Designing a minibinder against a CZB domain-containing protein

A methionine, with its flexible, sulfur-bearing side chain, sits along a helical stretch of our target, a CZB domain-containing protein from Acidithiobacillus. A 73-residue minibinder faces this stretch with two helices. All structures here are computed, and computation rather than measurement decides whether a change strengthens, weakens or maintains binding.

Target sequence: MDVTRNLQKEIKNLRTLAVSMTLDAARQSHEALVHRLQNAVSDNGSPMSPDDLQDQHQCALGSWYEGTGRQLLGNEAEFVALAEPHRQFHQRARELLAAHQAGDQESTGKLLRQVLDSRDNIFQHMDALSAIIQKNY

Starting binder: DELEEKEEELLREVALLKELKKKYKAAFKQQQKDGDDDDDDDDVVKKYAKEFKARSERFFADLKEYDDLKAQQ

Backbone model:
């Protein structure tokens, strides 16, 4: 009985820790990608092809979402809600680079705003999910 | 008992993950104190985060096996 109670306590702590570390890493990687995208569409930046981008399934957040994240949190509404803004981020990022490559400055500016909005939506859902994990797990 | 052995194994895995957490947090604090280091080849923070991710995935897979075994009892 005492071993089982101790194990249950440790499982709760590890679940919170694993999610927190994963979301911190995902936040850092998506911020880094936004900076690369902004540089790629600037006048003095390093060019970047849409083919250089990972899709939402290949990045660390996506692989976690489809694996361990789903196992731990698949029934949580805030977990489920994370998928669409994450998909939109990667889609808008590809469209942004394609519009820049085509020289379509008006679309480039619009799509960059949409990439930034999608990033903010991802981070809002991550924050909400972190709060749920801290409070309920 | 098989269930008891699984519990002890899970607790050993917990101890390893706790040590990785401590190493990660210590490396993160040291990186902040020394300033940003953009050399990705030797980034200790990335190393421990990657190892923690791998070991946590194994732990939660083992936990699922434990839960399945417990349900058979």
């Amino acid at each position: 009985m005492d071993v089982t109670r101790n194990l249950q306590k440790e499982i709760k702590n590890l679940r919170t820790l694993a999610v927190s570390m994963t979301l911190d890493a995902a936040r850092q990687s998506h911020e880094a990608l936004v900076h690369r995208l902004q540089n790629a569409v600037s006048d003095n930046g390093s060019p970047m092809s849409p083919d250089d981008l990972q899709d939402q399934h290949q990045c660390a957040l996506g692989s976690w979402y489809e694996g361990t994240g789903r196992q731990l949190l698949g029934n949580e509404a805030e977990f489920v809600a994370l998928a669409e803004p994450h998909r939109q981020f990667h889609q808008r990022a590809r469209e942004l680079l394609a519009a820049h490559q085509a020289g379509d400055q008006e679309s480039t500016g619009k799509l960059l705003r949409q990439v930034l909005d999608s990033r903010d939506n991802i981070f809002q859902h991550m924050d909400a999910l972190s709060a749920i994990i801290q409070k309920n797990y | 008992d098989e269930l008891e052995e699984k519990e002890e194994e899970l607790l050993r895995e917990v101890a390893l993950l706790k040590e990785l957490k401590k190493k990660y947090k210590a490396a993160f604090k040291q990186q902040q104190k020394d300033g940003d280091d953009d050399d990705d080849d030797d980034d200790v923070v990335k190393k421990y985060a990657k190892e923690f991710k791998a070991r946590s995935e194994r732990f939660f897979a083992d936990l699922k096996e434990y839960d399945d075994l417990k349900a058979q009892q």

Each design makes replacements in the parent sequence, the best binder so far, and is compared with it. Replacements are always in the binder, and three-letter names such as Met21 denote target residues unless marked otherwise.

What happens on changing phenylalanine 52 to leucine and serine 56 to glutamate? Both lie in the second helix, where the ring rests against Leu17, Ala18 and Met21 and the serine grazes Ala18.

Result: The design is predicted to bind worse, and no reliable complex emerges. A smaller side chain and a new charge may both suit this nonpolar patch poorly.

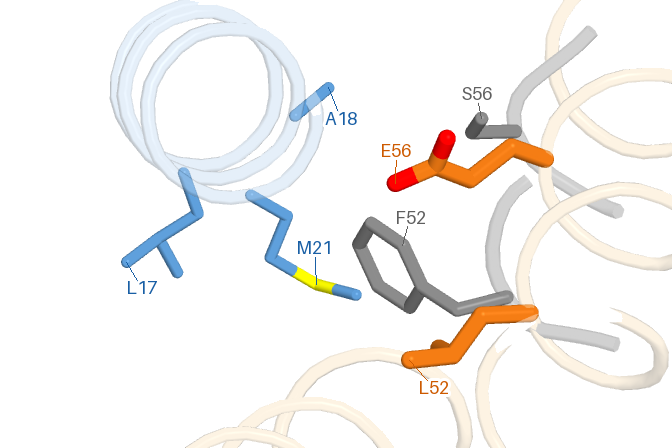
Phenylalanine 52 to leucine and serine 56 to glutamate near Leu17, Ala18 and Met21, with old side chains gray, new ones orange and target residues blue. Only one of the repeated predictions is pictured each time, with dashes for its possible hydrogen bonds; the text follows the consensus of the predictions, so the two can differ.

How about tyrosine 24 to phenylalanine with phenylalanine 60 to tyrosine? The tyrosine, in the first helix, meets Met21, while the phenylalanine, in the second, meets Leu14, Arg15 and Leu72.

Result: The pair is computed to be unfavorable. One ring loses a hydroxyl and the other gains one, but without a trustworthy pose their effects remain unexplained.

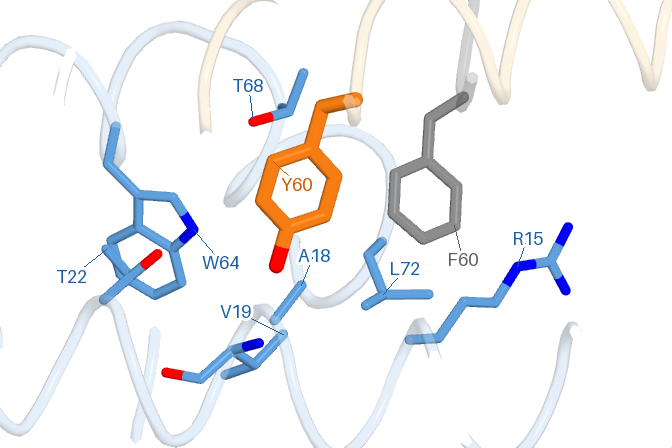
Phenylalanine 60 to tyrosine, with Arg15, Ala18, Trp64 and Leu72.

What follows from lysine 21 to valine and phenylalanine 59 to tyrosine? The lysine lies along Leu17, and the ring against Ile11 and Leu14.

Result: These replacements are expected to reduce affinity, and the binder's placement becomes uncertain. Valine has less reach, and a hydroxyl may be costly among hydrocarbon side chains.

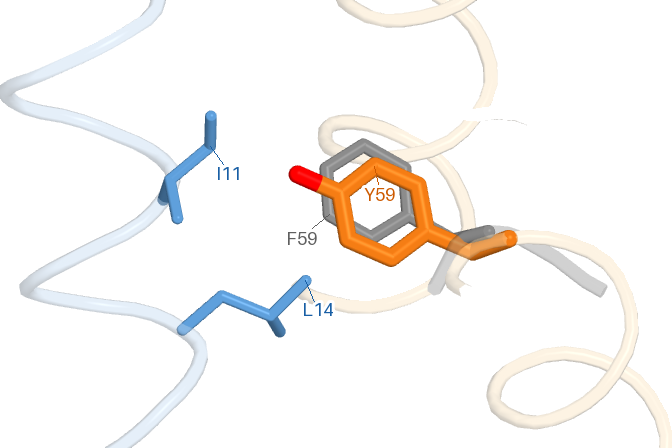
Phenylalanine 59 to tyrosine beside Ile11 and Leu14.

What comes of leucine 10 to methionine and alanine 49 to tyrosine? The leucine touches Leu7, and the alanine, in the second helix, has no lasting contact.

Result: Predicted binding is about the same, so the parent stays. Methionine keeps Leu7 and tyrosine reaches Thr22 and Ala25, but contacts with Leu14 and Leu72 lapse elsewhere, perhaps offsetting the gain.

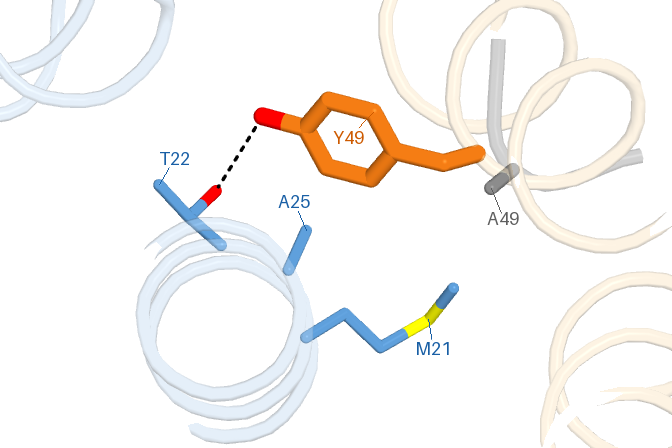
Alanine 49 to tyrosine near Met21, Thr22 and Ala25.

How does the binder respond to leucine 17 to alanine and lysine 21 to histidine? These first-helix residues touch Leu14 and Leu17, respectively.

Result: It is predicted to bind better and becomes the parent sequence. Alanine only brushes Leu14, while histidine lies against Leu17 and hydrogen-bonds to its backbone. Farther along, the binder's Tyr24, Lys25 and Phe28 engage Asp24 through a hydrogen bond, a salt bridge and packing. The replacements may together let this helix settle differently.

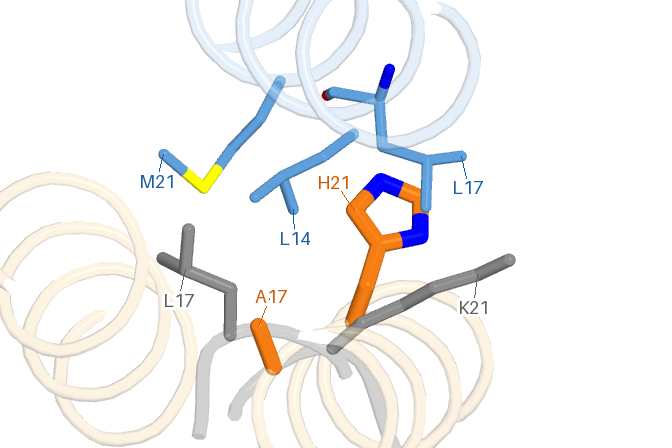
Leucine 17 to alanine and lysine 21 to histidine, with Leu14, Leu17 and Met21.

What about histidine 21 to glutamine with phenylalanine 59 to tyrosine? The histidine holds Leu17, and the phenylalanine now touches Leu7, Ile11 and Leu14.

Result: The combination is computed to be strongly unfavorable, with no dependable pose. Both designs carrying tyrosine 59 fare poorly, though each also changes position 21, so the cause stays open.

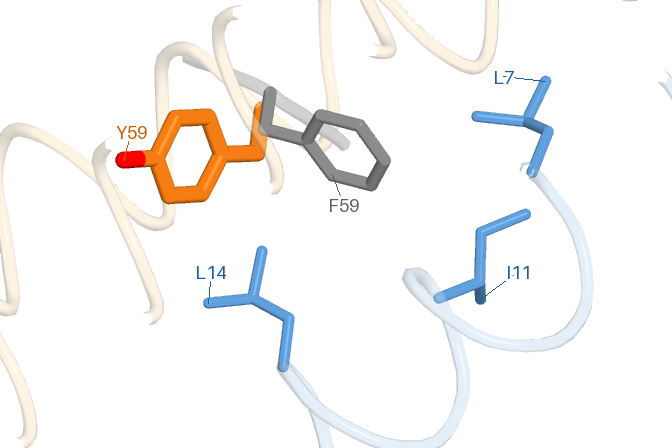
Phenylalanine 59 to tyrosine, laid onto the parent's pose near Leu7, Ile11 and Leu14.

What is the effect of histidine 21 to serine and phenylalanine 60 to aspartate? The histidine is hydrogen-bonded to Leu17, and the phenylalanine leans on Leu14 and Arg15.

Result: Affinity is expected to fall. Serine only skims Leu17 and Met21, aspartate only skims Arg15 and Thr68, and the polar links to Asp24 disappear. A negative charge near arginine apparently cannot make up for the lost packing.

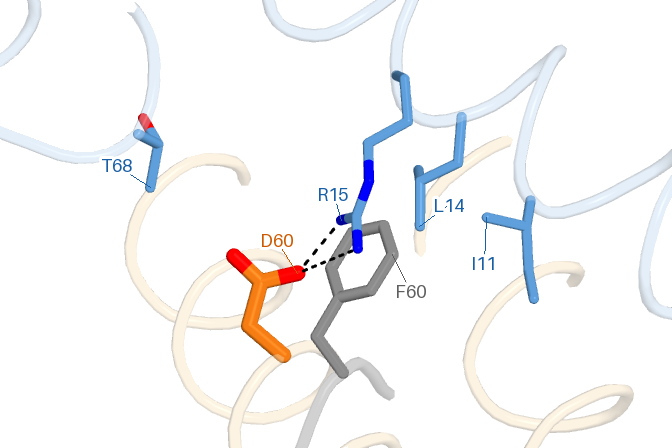
Phenylalanine 60 to aspartate, with Ile11, Leu14, Arg15 and Thr68.

What do phenylalanine 59 to valine and leucine 63 to phenylalanine do? The ring spans Leu7, Ile11 and Leu14, and the leucine, one turn later, touches Ile11.

Result: The pair is expected to enhance affinity and is carried forward. Valine keeps Leu14 while the new ring covers Leu7 and Ile11, so moving the bulk by one turn may fit this nonpolar stripe better. The binder's Glu7 regains a hydrogen bond to Thr4, although its His21 loses the backbone bond.

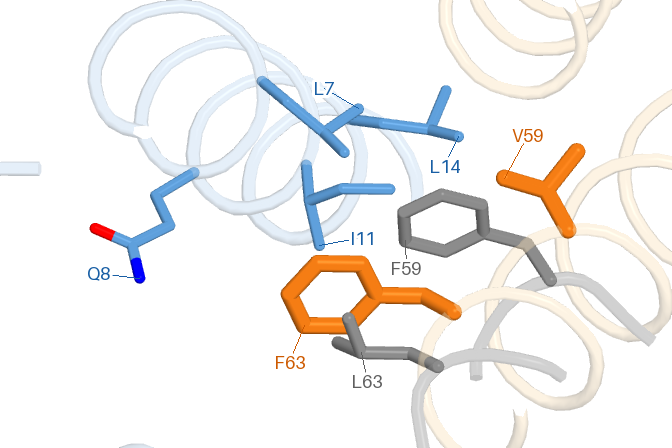
Phenylalanine 59 to valine and leucine 63 to phenylalanine along Leu7, Gln8, Ile11 and Leu14.

Where do tyrosine 24 to phenylalanine and phenylalanine 60 to valine lead? The tyrosine touches Met21 and hydrogen-bonds to Asp24, and the phenylalanine contacts Ile11, Leu14, Arg15 and Ala18.

Result: The change is computed to be roughly neutral and is not kept. The new ring retains Met21, and valine makes only glancing contact with Ile11 and Arg15. New contacts from the binder's Phe63 and Tyr66 around Thr4 may compensate.

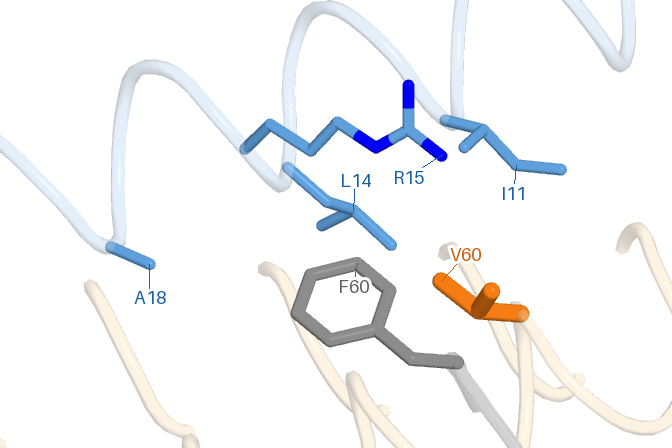
Phenylalanine 60 to valine near Ile11, Leu14, Arg15 and Ala18.

How do glutamate 7 to arginine and tyrosine 66 to phenylalanine fare? The glutamate touches Val3 and Leu7 and hydrogen-bonds to Thr4, while the tyrosine touches Leu7.

Result: Little change in affinity is expected, and the parent stands. Both keep their nonpolar contacts while the hydrogen bond goes, suggesting that this edge depends little on that bond or on the sign of the charge.

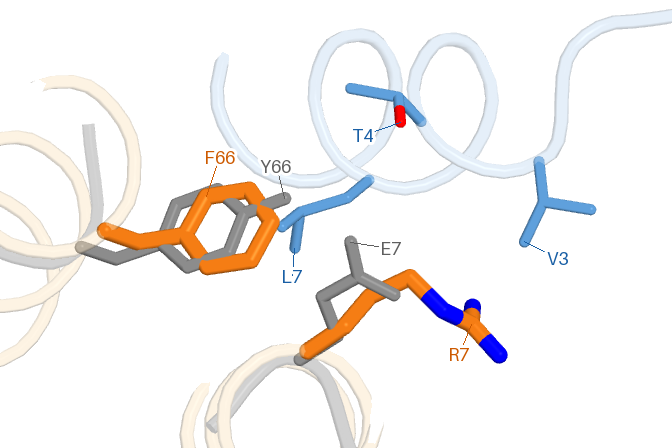
Glutamate 7 to arginine and tyrosine 66 to phenylalanine, with Val3, Thr4 and Leu7.

What happens with histidine 21 to lysine and tyrosine 24 to phenylalanine? The histidine meets Leu17, and the tyrosine meets Met21 and Asp24.

Result: This design is predicted to bind much worse. Lysine touches Leu17 and Met21, and phenylalanine keeps Met21 without the bond to Asp24. The contacts do little to explain so large a drop, although phenylalanine 24 was tolerated earlier, which casts suspicion on the lysine.

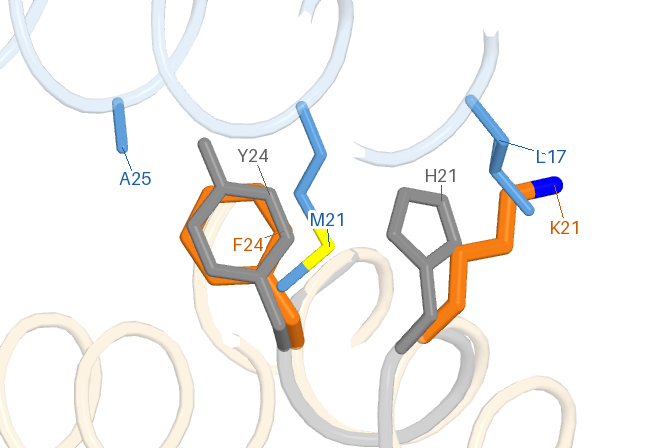
Histidine 21 to lysine and tyrosine 24 to phenylalanine near Leu17, Met21 and Ala25, with the old binder laid onto the new pose.

What about leucine 10 to tyrosine and phenylalanine 52 to leucine? The leucine rests on Leu7, and the ring on Leu14, Leu17, Ala18 and Met21.

Result: A large reduction in affinity is expected, and no convincing pose remains. Leucine may again be too small to cover the central patch, though tyrosine could also contribute.

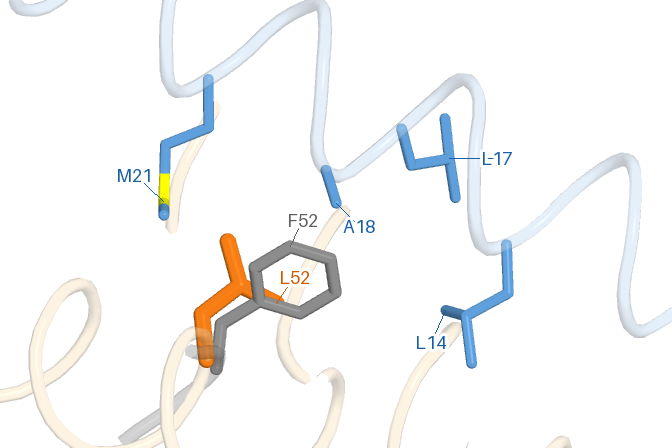
Phenylalanine 52 to leucine, laid onto the parent's pose beside Leu14, Leu17, Ala18 and Met21.

What follows from tyrosine 24 to phenylalanine with alanine 49 to leucine? Both now touch Met21, from different helices, and the tyrosine also bonds to Asp24.

Result: The pair is computed to be favorable and gives the new parent sequence. Phenylalanine lies against Met21 and Asp24, and leucine against Met21 and Thr22. The binder's His21 also reaches Met21, and its Gln31 and Asp36 meet Gln28 and His35. Enclosing the methionine more fully plausibly outweighs the lost hydrogen bonds.

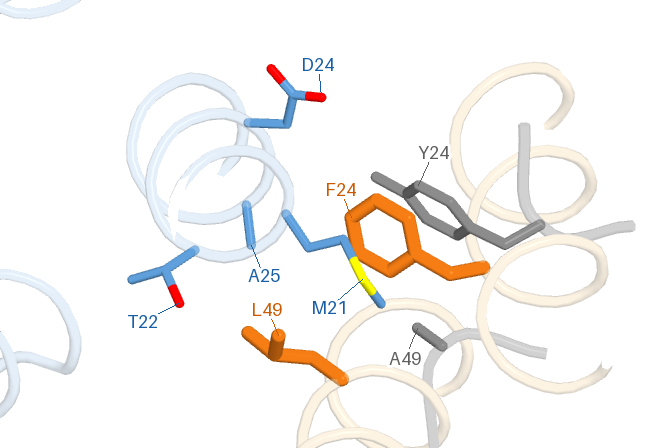
Tyrosine 24 to phenylalanine and alanine 49 to leucine around Met21, Thr22, Asp24 and Ala25.

What comes of phenylalanine 24 to aspartate and leucine 49 to valine? These residues flank Met21 and also touch Asp24 and Thr22, respectively.

Result: Predicted binding is far worse, and the binder shifts. The aspartate makes no lasting contact, valine keeps only Thr22, and contacts with Gln28 and His35 vanish. Uncovering Met21 while placing a like charge near Asp24 is a likely cause.

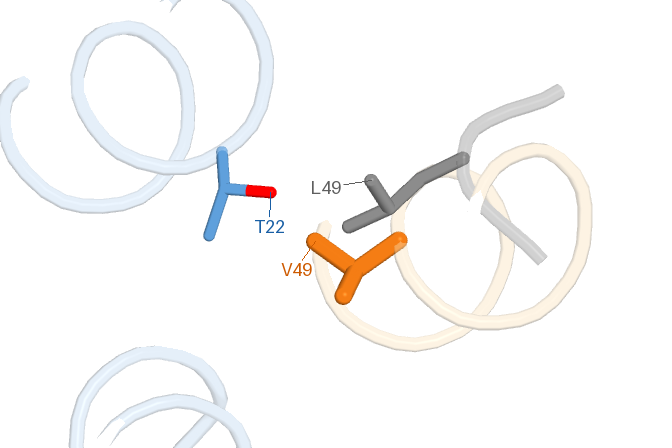
Leucine 49 to valine beside Thr22, with the old binder laid onto the new pose.

How do phenylalanine 24 to tyrosine and phenylalanine 60 to asparagine fare? The first ring meets Met21 and Asp24, and the second meets Ile11, Leu14 and Arg15.

Result: The replacements are computed to be unfavorable. Tyrosine keeps Met21 and hydrogen-bonds to its backbone, but asparagine retains only Ile11. Since valine was tolerated at 60 in an earlier pairing, polarity may matter more there than size.

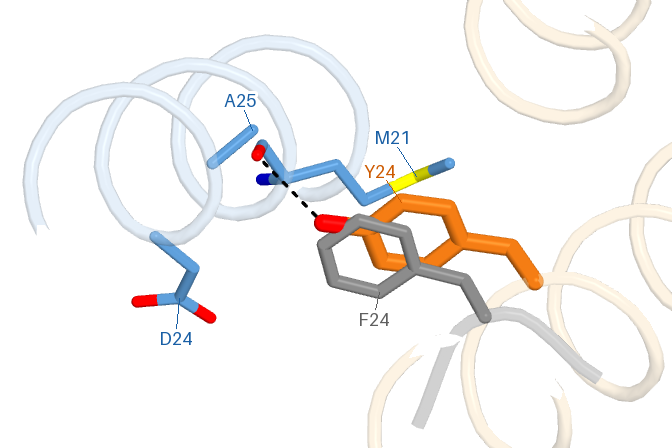
Phenylalanine 24 to tyrosine near Met21, Asp24 and Ala25.

What is the effect of leucine 11 to alanine and valine 14 to phenylalanine? These first-helix residues touch Leu7 and Glu10, respectively.

Result: The design is predicted to bind worse. Alanine loses hold of the target, while phenylalanine spreads across Leu7, Glu10, Ile11 and Leu14, and the distant His35 contact lapses. Wider contact need not mean a better fit, and the ring may crowd this spot.

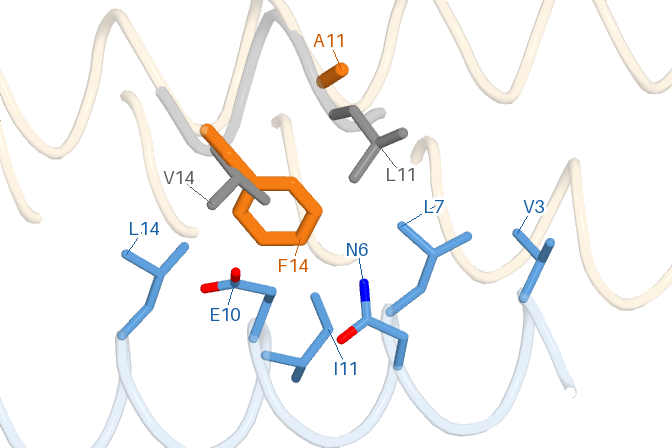
Leucine 11 to alanine and valine 14 to phenylalanine, with Leu7, Glu10, Ile11 and Leu14.

What do glutamine 30 to lysine and leucine 49 to alanine do? The glutamine, in the first helix, has no persistent contact, and the leucine touches Met21 and Thr22.

Result: They are expected to reduce affinity. Lysine also stays off the target, alanine keeps Met21 but loses Thr22, and neighboring contacts with Met21, Asp24 and Gln28 lapse. This points toward the lost leucine, though an indirect effect of the lysine is possible.

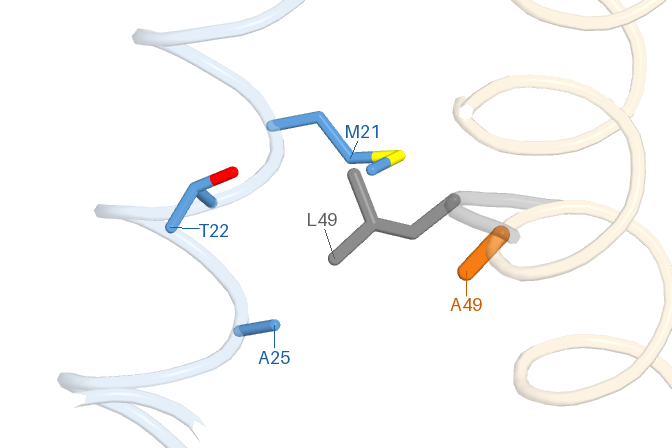
Leucine 49 to alanine near Met21, Thr22 and Ala25.

Where do phenylalanine 52 to isoleucine and valine 59 to alanine lead? The ring covers Leu14, Leu17, Ala18 and Met21, and the valine meets Ile11 and Leu14.

Result: The pair is computed to be highly unfavorable. Isoleucine retains only Ala18, and alanine scarcely reaches Ile11 and Leu14. Shrinking both probably leaves the center of the interface underfilled.

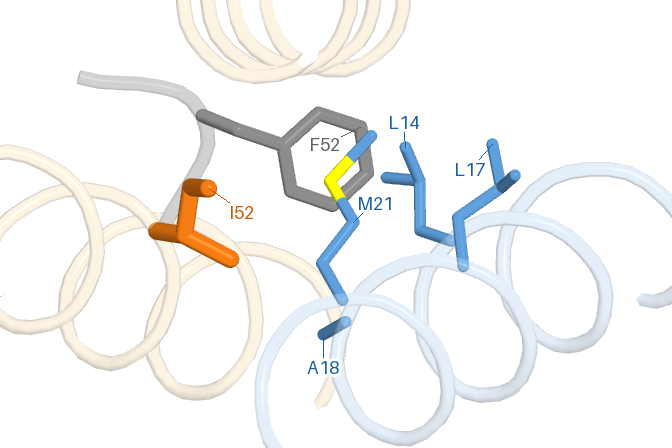
Phenylalanine 52 to isoleucine, with Leu14, Leu17, Ala18 and Met21.

The best design overall carries the binder's Ala17, His21, Phe24, Leu49, Val59 and Phe63. It is predicted to bind far better than the starting binder, with a confidently modelled interface.

Final binder: DELEEKEEELLREVALAKELHKKFKAAFKQQQKDGDDDDDDDDVVKKYLKEFKARSERVFADFKEYDDLKAQQ

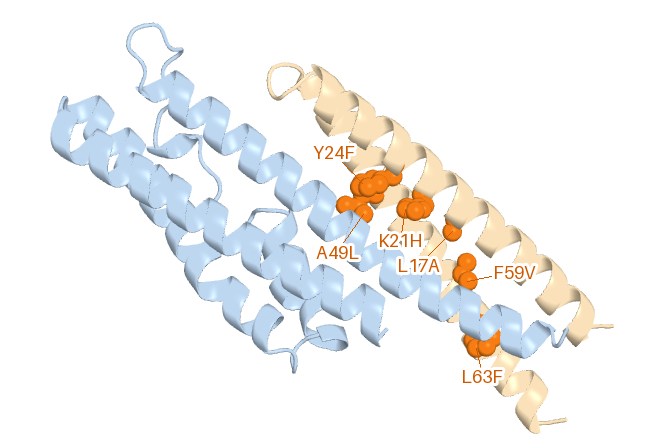
The final complex, with the target pale blue, the binder pale orange and side chains that differ from the start as orange spheres.

The predictions favor covering the target's nonpolar stripe of Leu7, Ile11, Leu14, Leu17, Ala18 and Met21. Around Met21, they favor a binder with phenylalanine at 52, an aromatic ring at 24, leucine at 49, and histidine at 21 paired with alanine at 17. Toward Leu7 and Ile11, they favor valine at 59 with phenylalanine at 63, a nonpolar residue at 60, and leucine at 11 with valine at 14. Polar contacts with Thr4, Glu10, Thr22 and Gln28 border this core, and binder positions 7 and 66 appear tolerant.

Because replacements come in pairs, single-position preferences remain inferences. With that caution, the predictions favor avoiding smaller aliphatic residues at 52, tyrosine or alanine at 59, polar residues at 60, a negative charge at 24, and the loss of histidine 21 or leucine 49.